# Mutating a nanobody against a DUF2750 domain-containing protein

A loop lysine, next in sequence to an oppositely charged glutamate, is the landmark of this site on the target, a DUF2750 domain-containing protein from Pseudomonas. The binder is a 114-residue nanobody. All structures and outcomes here are computed rather than measured, so real binding may differ.

Target sequence: MNQKKLSGVAALSDTERAEYFVRKVADFEELWGGFENGWLQLEDKDNKKIIPFWPEEIFVQNYINENKVNASPRRIEISHFLEKWIPGMTKDDVKVLIFPIKESQGVLVTPNELADQLKEELEQYE

Starting nanobody: QVQLVESGGGLVQAEGSLRLSCLVSGDVSGRNSMGWYRQAPGKQREFVARIFGETLKLYADSVRGRFTISKDNSKKTLYLQMGSLQPEDTAVYYCRLLSKDDYWGQGTQVTVSS

Structure prediction before any mutation:
């Protein structure tokens, strides 16, 4: 059951996964990160912090399992994300990585770029 | 057929450094990323570092700041620069290519004496 969903996502391009992400996050009003003693993070070539996010628990759990990282899925409510995370990440010059999978990195965006996409999508549900 | 061959392991004193290499041979087509994993005696294999392309890097918390993953696509070689080594870093280190199919190297032993 869940293997078909995971396989379907793996067939998508990075751009298609980012579109799926925006739709699902706006629809379910939540997104997910990996957490243990801090949020799962990557670094770019200049050692700047990048934080990955996923649209659903199953996808972050699969990423954690496949990469064998010490973390657990943790939910973030979309209103809290827009109110606290977006300004905080912007202030700290932190980028967002949308929906990485084991074989492909996903889409790298600024916090404000993601916020704009989410707000636009949310307007369709109001 | 994809093969991964690690080298550069050995015995080193605490606070020392080692550089591991992983040579990729065979036909690597399609999307992929690469990483390093390790397994200490009596423990499960654990994540160390991962790189997408030559730029985006992910590290285990226990090695962040001490280890650096890098990749030279022209030489088809993945590297792990290990610094400030501690006895707890003693393990067999494995190279992994993460694609639709999973590929692992045979491993190289790193031993850090106190």
């Amino acid at each position: 059951m869940n293997q078909k969903k995971l396989s379907g996502v793996a067939a998508l391009s990075d751009t298609e996964r980012a579109e799926y992400f925006v739709r699902k996050v706006a629809d379910f009003e939540e997104l997910w990160g990996g957490f243990e003693n801090g949020w799962l993070q990557l670094e770019d070539k200049d050692n700047k912090k990048i934080i990955p996010f996923w649209p659903e628990e199953i996808f972050v759990q699969n990423y954690i399992n496949e990469n064998k990282v010490n973390a657990s899925p943790r939910r973030i409510e979309i209103s809290h994300f827009l109110e606290k995370w977006i300004p905080g990440m912007t202030k700290d010059d932190v980028k967002v990585l949308i929906f990485p999978i084991k074989e492909s990195q996903g889409v790298l965006v600024t916090p404000n770029e993601l916020a704009d996409q989410l707000k636009e999508e949310l307007e369709q549900y109001e | 057929q994809v093969q991964l061959v690690e080298s550069g392991g050995g015995l080193v004193q605490a606070e020392g450094s080692l550089r591991l290499s992983c040579l990729v041979s065979g036909d690597v087509s399609g999307r992929n990323s690469m990483g390093w994993y390790r397994q200490a005696p009596g423990k499960q294999r654990e994540f160390v570092a991962r790189i997408f392309g030559e730029t985006l890097k992910l590290y285990a918390d226990s090695v962040r700041g001490r280890f650096t993953i890098s990749k030279d696509n022209s030489k088809k070689t993945l590297y792990l620069q290990m610094g400030s080594l501690q006895p707890e870093d003693t393990a067999v280190y494995y190279c992994r290519l993460l694609s639709k199919d999973d590929y692992w190297g045979q491993g190289t032993q790193v031993t850090v004496s106190s």

Numbering runs sequentially along each chain, without an antibody scheme. The lysine is target K102, in a loop with E103 and Q105. The site also includes a helix bearing Y63, E66 and N67, the adjoining K68 and V69, and a strand running through L42, E43 and D44.

Each mutant is built on and compared with the baseline, the best design so far. Mutations are always in the binder.

## R31I and N32Y

True or false: compared with the starting baseline, R31I with N32Y changes predicted binding very little.

Prediction: False; binding deteriorates.

In CDR1, binder R31 forms a salt bridge with target E103 and hydrogen bonds to the backbone of target A10 and L12, while binder N32 pairs backbones with E103. Isoleucine cannot make arginine's polar contacts, which may explain the loss, but the mutant cannot be placed reliably on the target. The baseline stays.

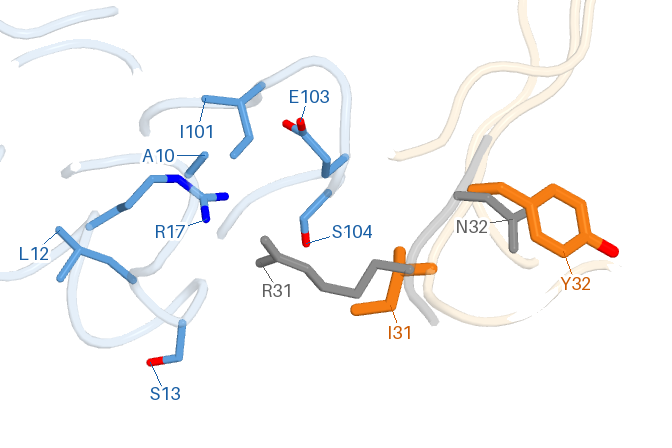
R31I and N32Y near target A10, L12 and E103, with old side chains gray, new ones orange and target residues blue. In every panel, a dashed line is a polar contact in that particular model; only those that persist from model to model count as bonds in the text.

## R96A and D102F

Is the R96A, D102F mutant expected to bind better than, worse than or the same as the baseline?

Prediction: Far better.

In CDR3, R96A gives up a hydrogen bond to the backbone of target E66. Binder D102 has no lasting contact, whereas F102 lies against target K68, plausibly because a flat ring suits lysine's hydrocarbon stem. Elsewhere, binder F52 gains contact with target N67, and binder R31 leaves target A10, L12 and the like-charged R17. The credit cannot be divided, and both mutations enter the baseline.

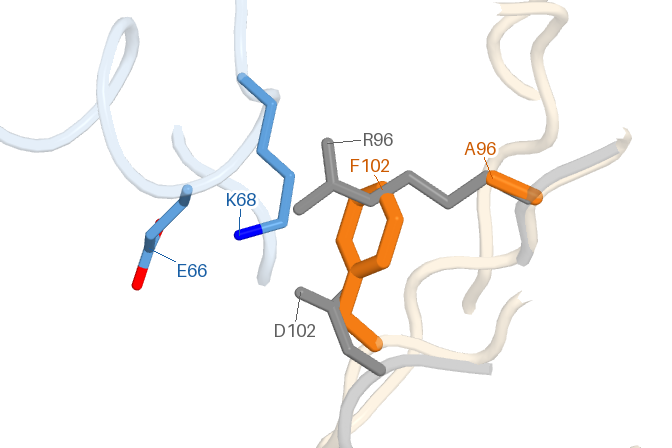
R96A and D102F with target E66 and K68.

## N32Y, E54D and D101S

Do N32Y, E54D and D101S hurt modelled binding?

Prediction: Yes, severely.

None of the three original residues touches the target steadily in this baseline, and the mutant has no dependable pose, so the contacts offer no explanation. The mutations are dropped.

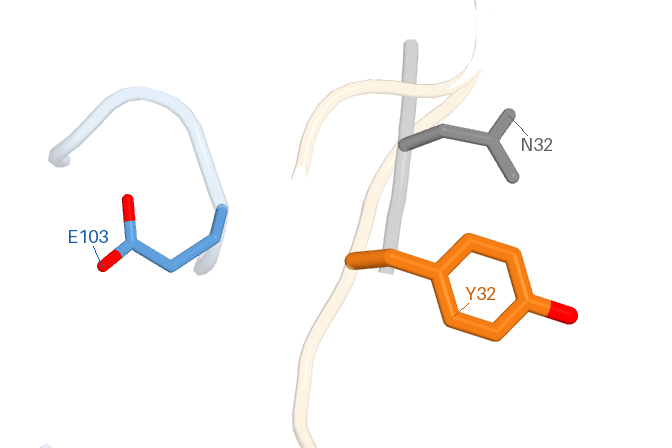
N32Y beside target E103.

## S99M, K100D and F102Y

Before S99M, K100D and F102Y go on the order sheet, are they expected to hurt binding?

Prediction: Yes, binding suffers greatly.

Binder S99 grazes target K102, the backbone of binder K100 hydrogen bonds to that lysine, and binder F102 rests on target K68. The mutant's placement is uncertain. Added bulk, a reversed charge or the new hydroxyl could each disturb CDR3, and none is kept.

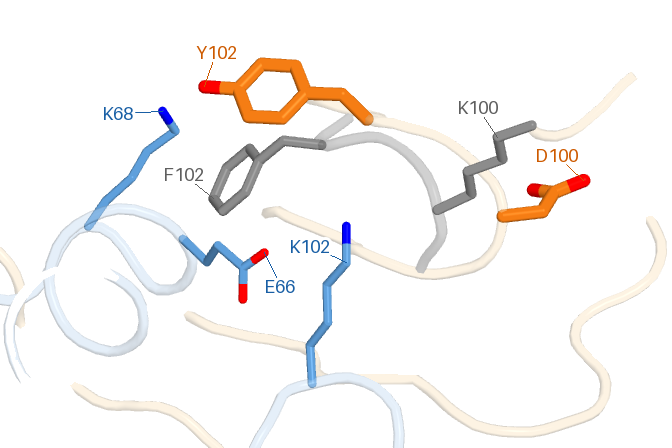
K100D and F102Y with target E66, K68 and K102.

## R31I, N32Y and E54D

True or false: R31I, N32Y and E54D together strengthen predicted binding.

Prediction: True, binding improves.

Binder Y32 packs against target K102 and E103, where N32 has no steady contact; its ring may cover their aliphatic stems. Binder I31 gives up arginine's contacts with that loop, position 54 stays out of contact, and the backbone of binder F52 gains a hydrogen bond to target Q105.

All three mutations join the baseline. Each also appears in an earlier losing mutant, so their value seems to depend on the accompanying changes.

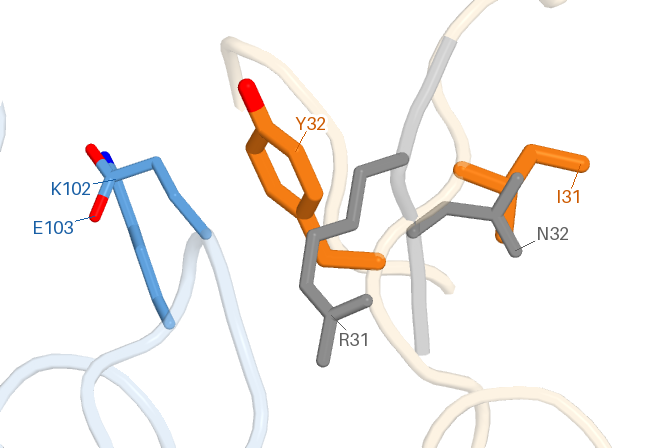
R31I and N32Y beside target K102 and E103.

## S33A, F52G and G53S

True or false: compared with the baseline, S33A, F52G and G53S change computed binding very little.

Prediction: False; binding deteriorates sharply.

In CDR2, binder F52 spans target L42, Y63 and N67, bridging strand and helix. Binder S33 and G53 only brush the target. None of the replacements holds a contact, and removing the ring is the likeliest cause, though it is not tested alone. The baseline stands.

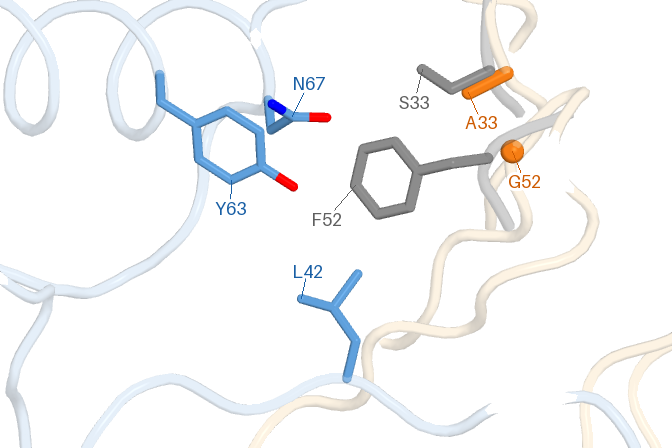
S33A and F52G with target L42, Y63 and N67.

## L56A and L58V

Is the L56A, L58V mutant predicted to be better, worse or the same for binding?

Prediction: Much worse.

These CDR2 leucines cover the target's strand region: L56 meets target D44, L97 and Q105, and L58 meets target L40, L42 and V69. Shorter side chains probably leave this largely nonpolar surface underfilled, although no trustworthy pose is available to check. Both leucines stay.

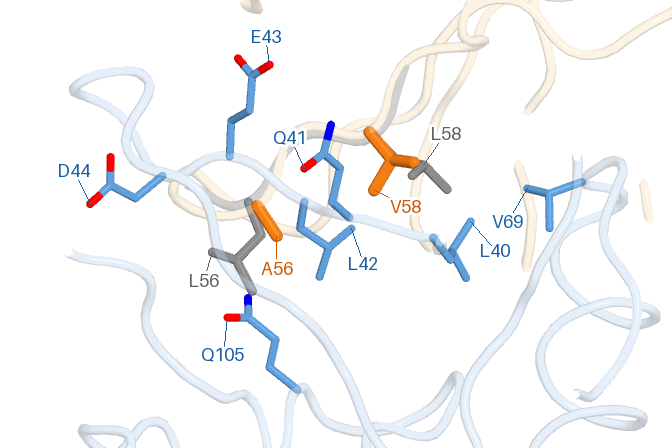
L56A and L58V with target L40, L42, D44, V69 and Q105.

## L98T

Does L98T hurt the nanobody's predicted binding?

Prediction: No, it helps.

Leucine and threonine at this CDR3 position both lie against target K102, so the contacts do not explain the gain. A smaller, more polar residue may be more comfortable beside a charged side chain. As the only mutation, L98T earns the credit and is carried forward.

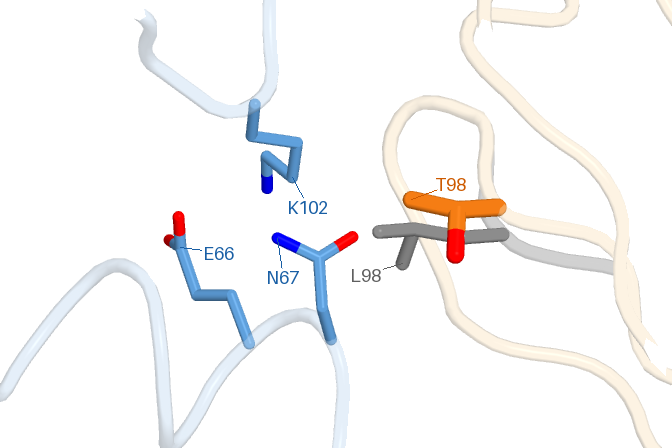
L98T with target E66, N67 and K102.

## L58Y, S99E and F102N

Before ordering L58Y, S99E and F102N, should you expect them to hurt binding?

Prediction: Yes, binding suffers badly.

Binder L58 sits on target L40 and L42, and binder F102 on target K68. Tyrosine may crowd the first spot, while asparagine offers little nonpolar surface at the second. Glutamate at binder position 99 could in principle attract target K102, but no convincing complex emerges. The baseline is retained.

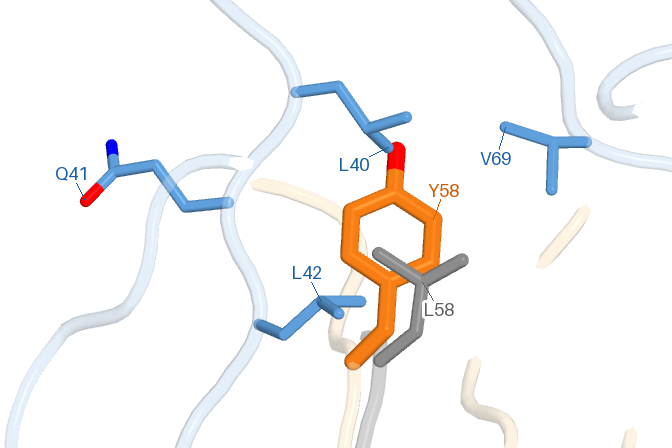
L58Y among target L40, Q41, L42 and V69.

## T98E and F102D

True or false: T98E with F102D strengthens modelled binding.

Prediction: False; binding gets much weaker.

Binder E98 keeps threonine's contact with target K102 and adds a salt bridge. However, binder D102 loses the packing on target K68, and binder F52 loses its backbone bond to target Q105. The new charge pair apparently cannot offset these losses, and neither mutation is kept.

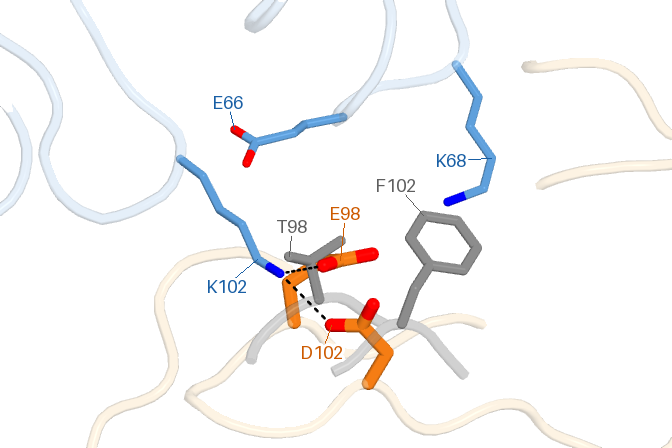
T98E and F102D with target E66, K68 and K102.

## Y59K, S99T and F102Y

True or false: Y59K, S99T and F102Y leave predicted binding close to the baseline's.

Prediction: False; binding deteriorates.

In CDR2, Y59K exchanges packing against target E43 for a salt bridge. Binder T99, like serine, only skims target K102. Binder Y102 hydrogen bonds to the backbone of target E66 instead of resting on K68, and the bond from binder F52 to target Q105 disappears. The polar gains may be worth less than what they replace. The baseline holds.

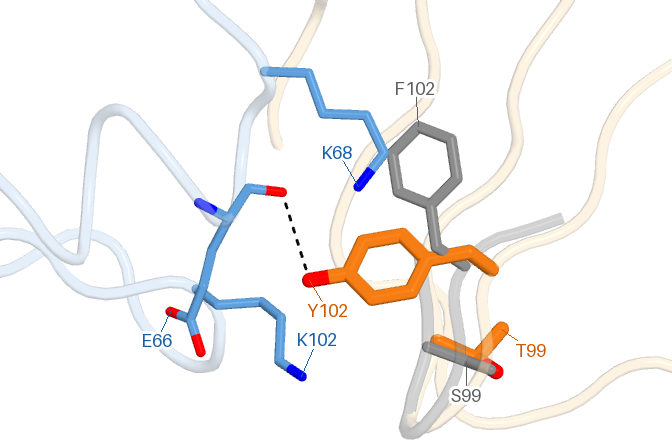
S99T and F102Y near target E66, K68 and K102.

## G53I and F102M

Is computed binding better, worse or the same with G53I and F102M?

Prediction: Far worse.

Binder M102 still contacts target K68. Binder I53 loses glycine's light touch on target Q105, which now meets binder D54 and no longer bonds to the F52 backbone. A branched residue may reshape CDR2, or methionine may substitute poorly for a ring. Both mutations are discarded.

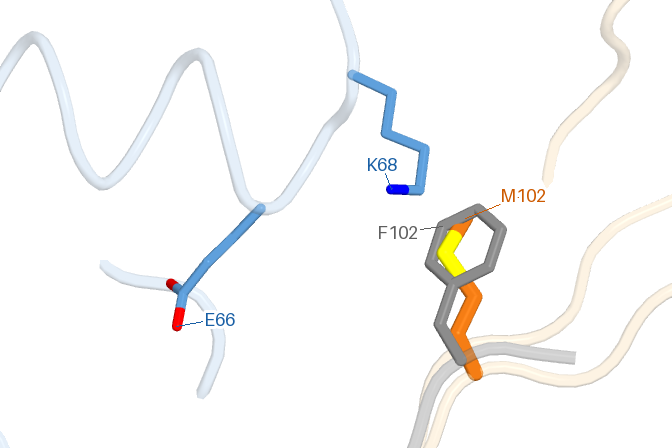
F102M beside target E66 and K68.

## S33G, F52H and L58V

Do S33G, F52H and L58V hurt predicted binding?

Prediction: Yes, by a wide margin.

Binder S33 hardly reaches target N67, but binder F52 and L58 both press on target L42. Histidine is more polar than phenylalanine and valine is shorter than leucine, so this hydrophobic cluster plausibly weakens. The mutant's own contacts are unresolved, and the baseline stays.

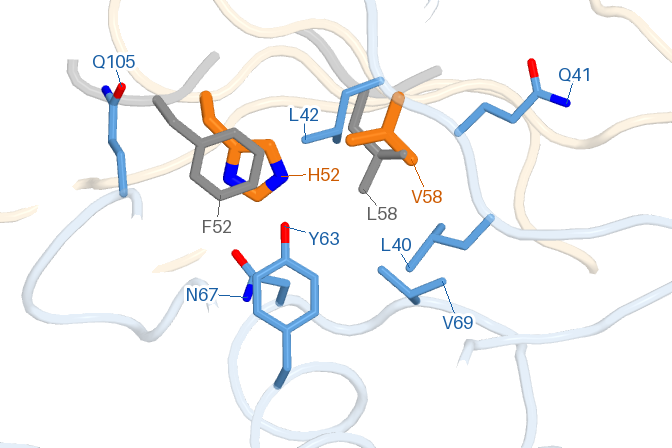
F52H and L58V with target L40, L42, Y63, N67 and Q105.

## L58N

Before L58N goes on the order sheet, is it expected to hurt binding?

Prediction: Yes, binding suffers heavily.

Binder N58 still touches target L42 and adds a hydrogen bond to the backbone of target Q41, but it loses target L40. Nearby, binder F47 parts from target V69, binder F52 parts from target N67, and binder R50 shifts its hydrogen bond to the N67 backbone. This single mutation suggests that leucine both covers a nonpolar patch and steadies its neighbors. L58 is retained.

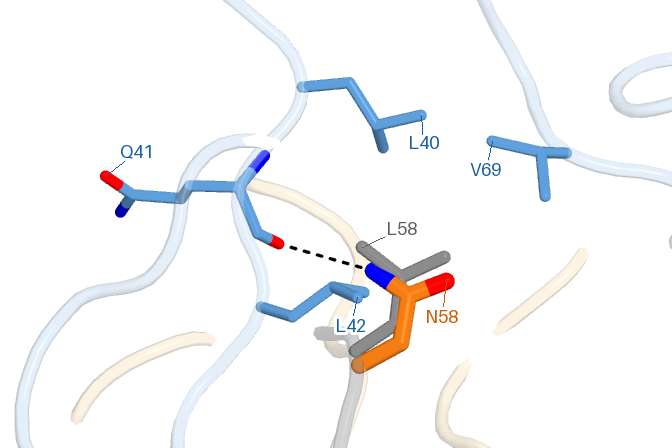
L58N among target L40, Q41, L42 and V69.

## R50A, L56V and L58F

True or false: R50A, L56V and L58F strengthen computed binding.

Prediction: False; binding gets far weaker.

Alanine cannot reproduce the hydrogen bond from binder R50, in CDR2, to target N67. The other mutations stay hydrophobic but alter the shapes that fit against target L97, L40 and L42. With no reliable pose, any of the three could be responsible, and none is adopted.

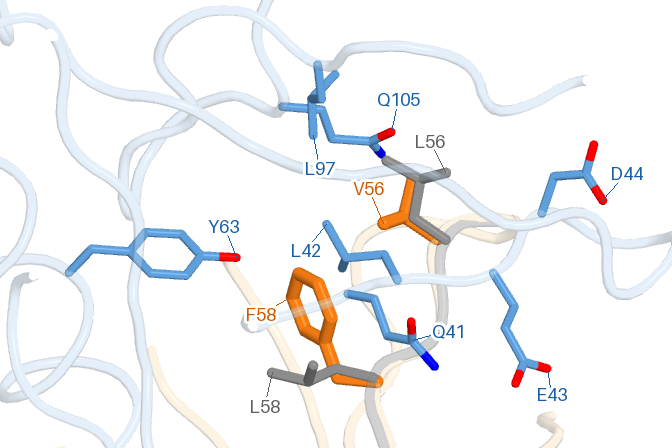
L56V and L58F with target L42, D44, L97 and Q105.

## Y32E and T98R

True or false: compared with the baseline, Y32E with T98R changes modelled binding very little.

Prediction: False; binding deteriorates.

Binder E32 replaces tyrosine's packing on target K102 and E103 with a salt bridge to that lysine. Binder R98 forms another with target E66, but also brings positive charge close to target K102. Repulsion, the missing ring or both may outweigh the new pairs. The baseline is unchanged.

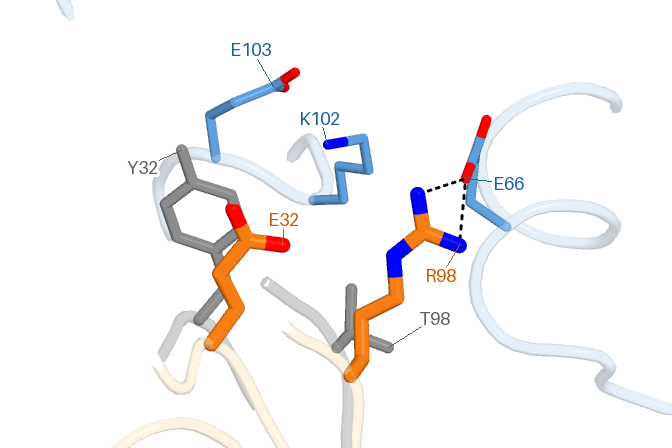
Y32E and T98R with target E66, K102 and E103.

## F52I, L58F and S99P

Is the F52I, L58F, S99P mutant expected to bind better than, worse than or the same as the baseline?

Prediction: Much worse.

Around target L42, the binder loses a ring at position 52 and gains one at 58, while proline restricts the CDR3 backbone near target K102. The mutant settles into no clear pose and is set aside. Hydrophobic character without the matching shape may be insufficient, though proline could also be at fault.

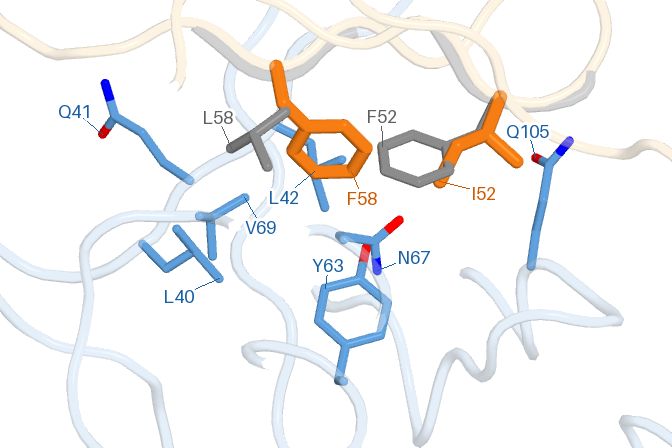
F52I and L58F with target L40, L42, Y63, N67 and Q105.

## What this target wants from a binder

The best design overall carries R31I, N32Y, E54D, R96A, L98T and D102F. It is predicted to bind far better than the start, with a confidently modelled interface.

Final sequence: QVQLVESGGGLVQAEGSLRLSCLVSGDVSGIYSMGWYRQAPGKQREFVARIFGDTLKLYADSVRGRFTISKDNSKKTLYLQMGSLQPEDTAVYYCALTSKDFYWGQGTQVTVSS

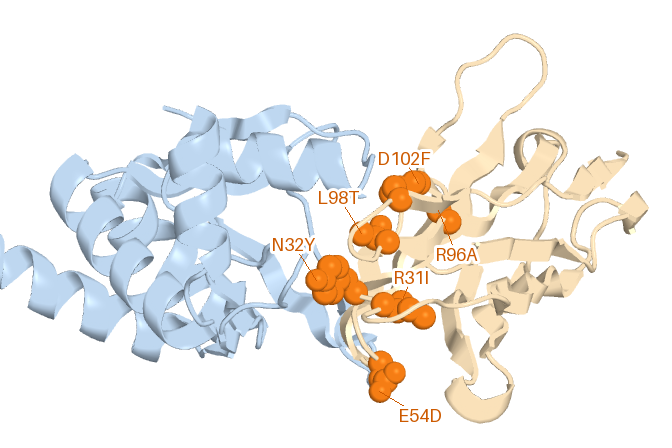
The final complex, with the target pale blue, the binder pale orange and side chains that differ from the start as orange spheres.

The predictions favor preserving the binder's CDR2 core: aromatic F52 against target L42, Y63, N67 and Q105; leucine at 56 against target D44, L97 and Q105; and leucine at 58 against target L40 and L42. Only position 58 among these is tested alone. Around them, binder R50 and Y37 hydrogen bond to target N67, binder K57 and Y59 hold target E43, and binder F47 covers target V69.

At the target's lysines, the predictions favor packing over added charge. Binder F102 and W104 rest on target K68, while aromatic Y32 and small, neutral T98 of the binder meet target K102.

They disfavor a polar residue such as asparagine at binder position 58. On the weaker evidence of combined mutations, they also disfavor resizing binder residues 52, 56 or 58, replacing G53 or F102, and charging position 98. Every mutant that gains a salt bridge is predicted to bind worse, so weigh any new polar contact against the packing lost along with it.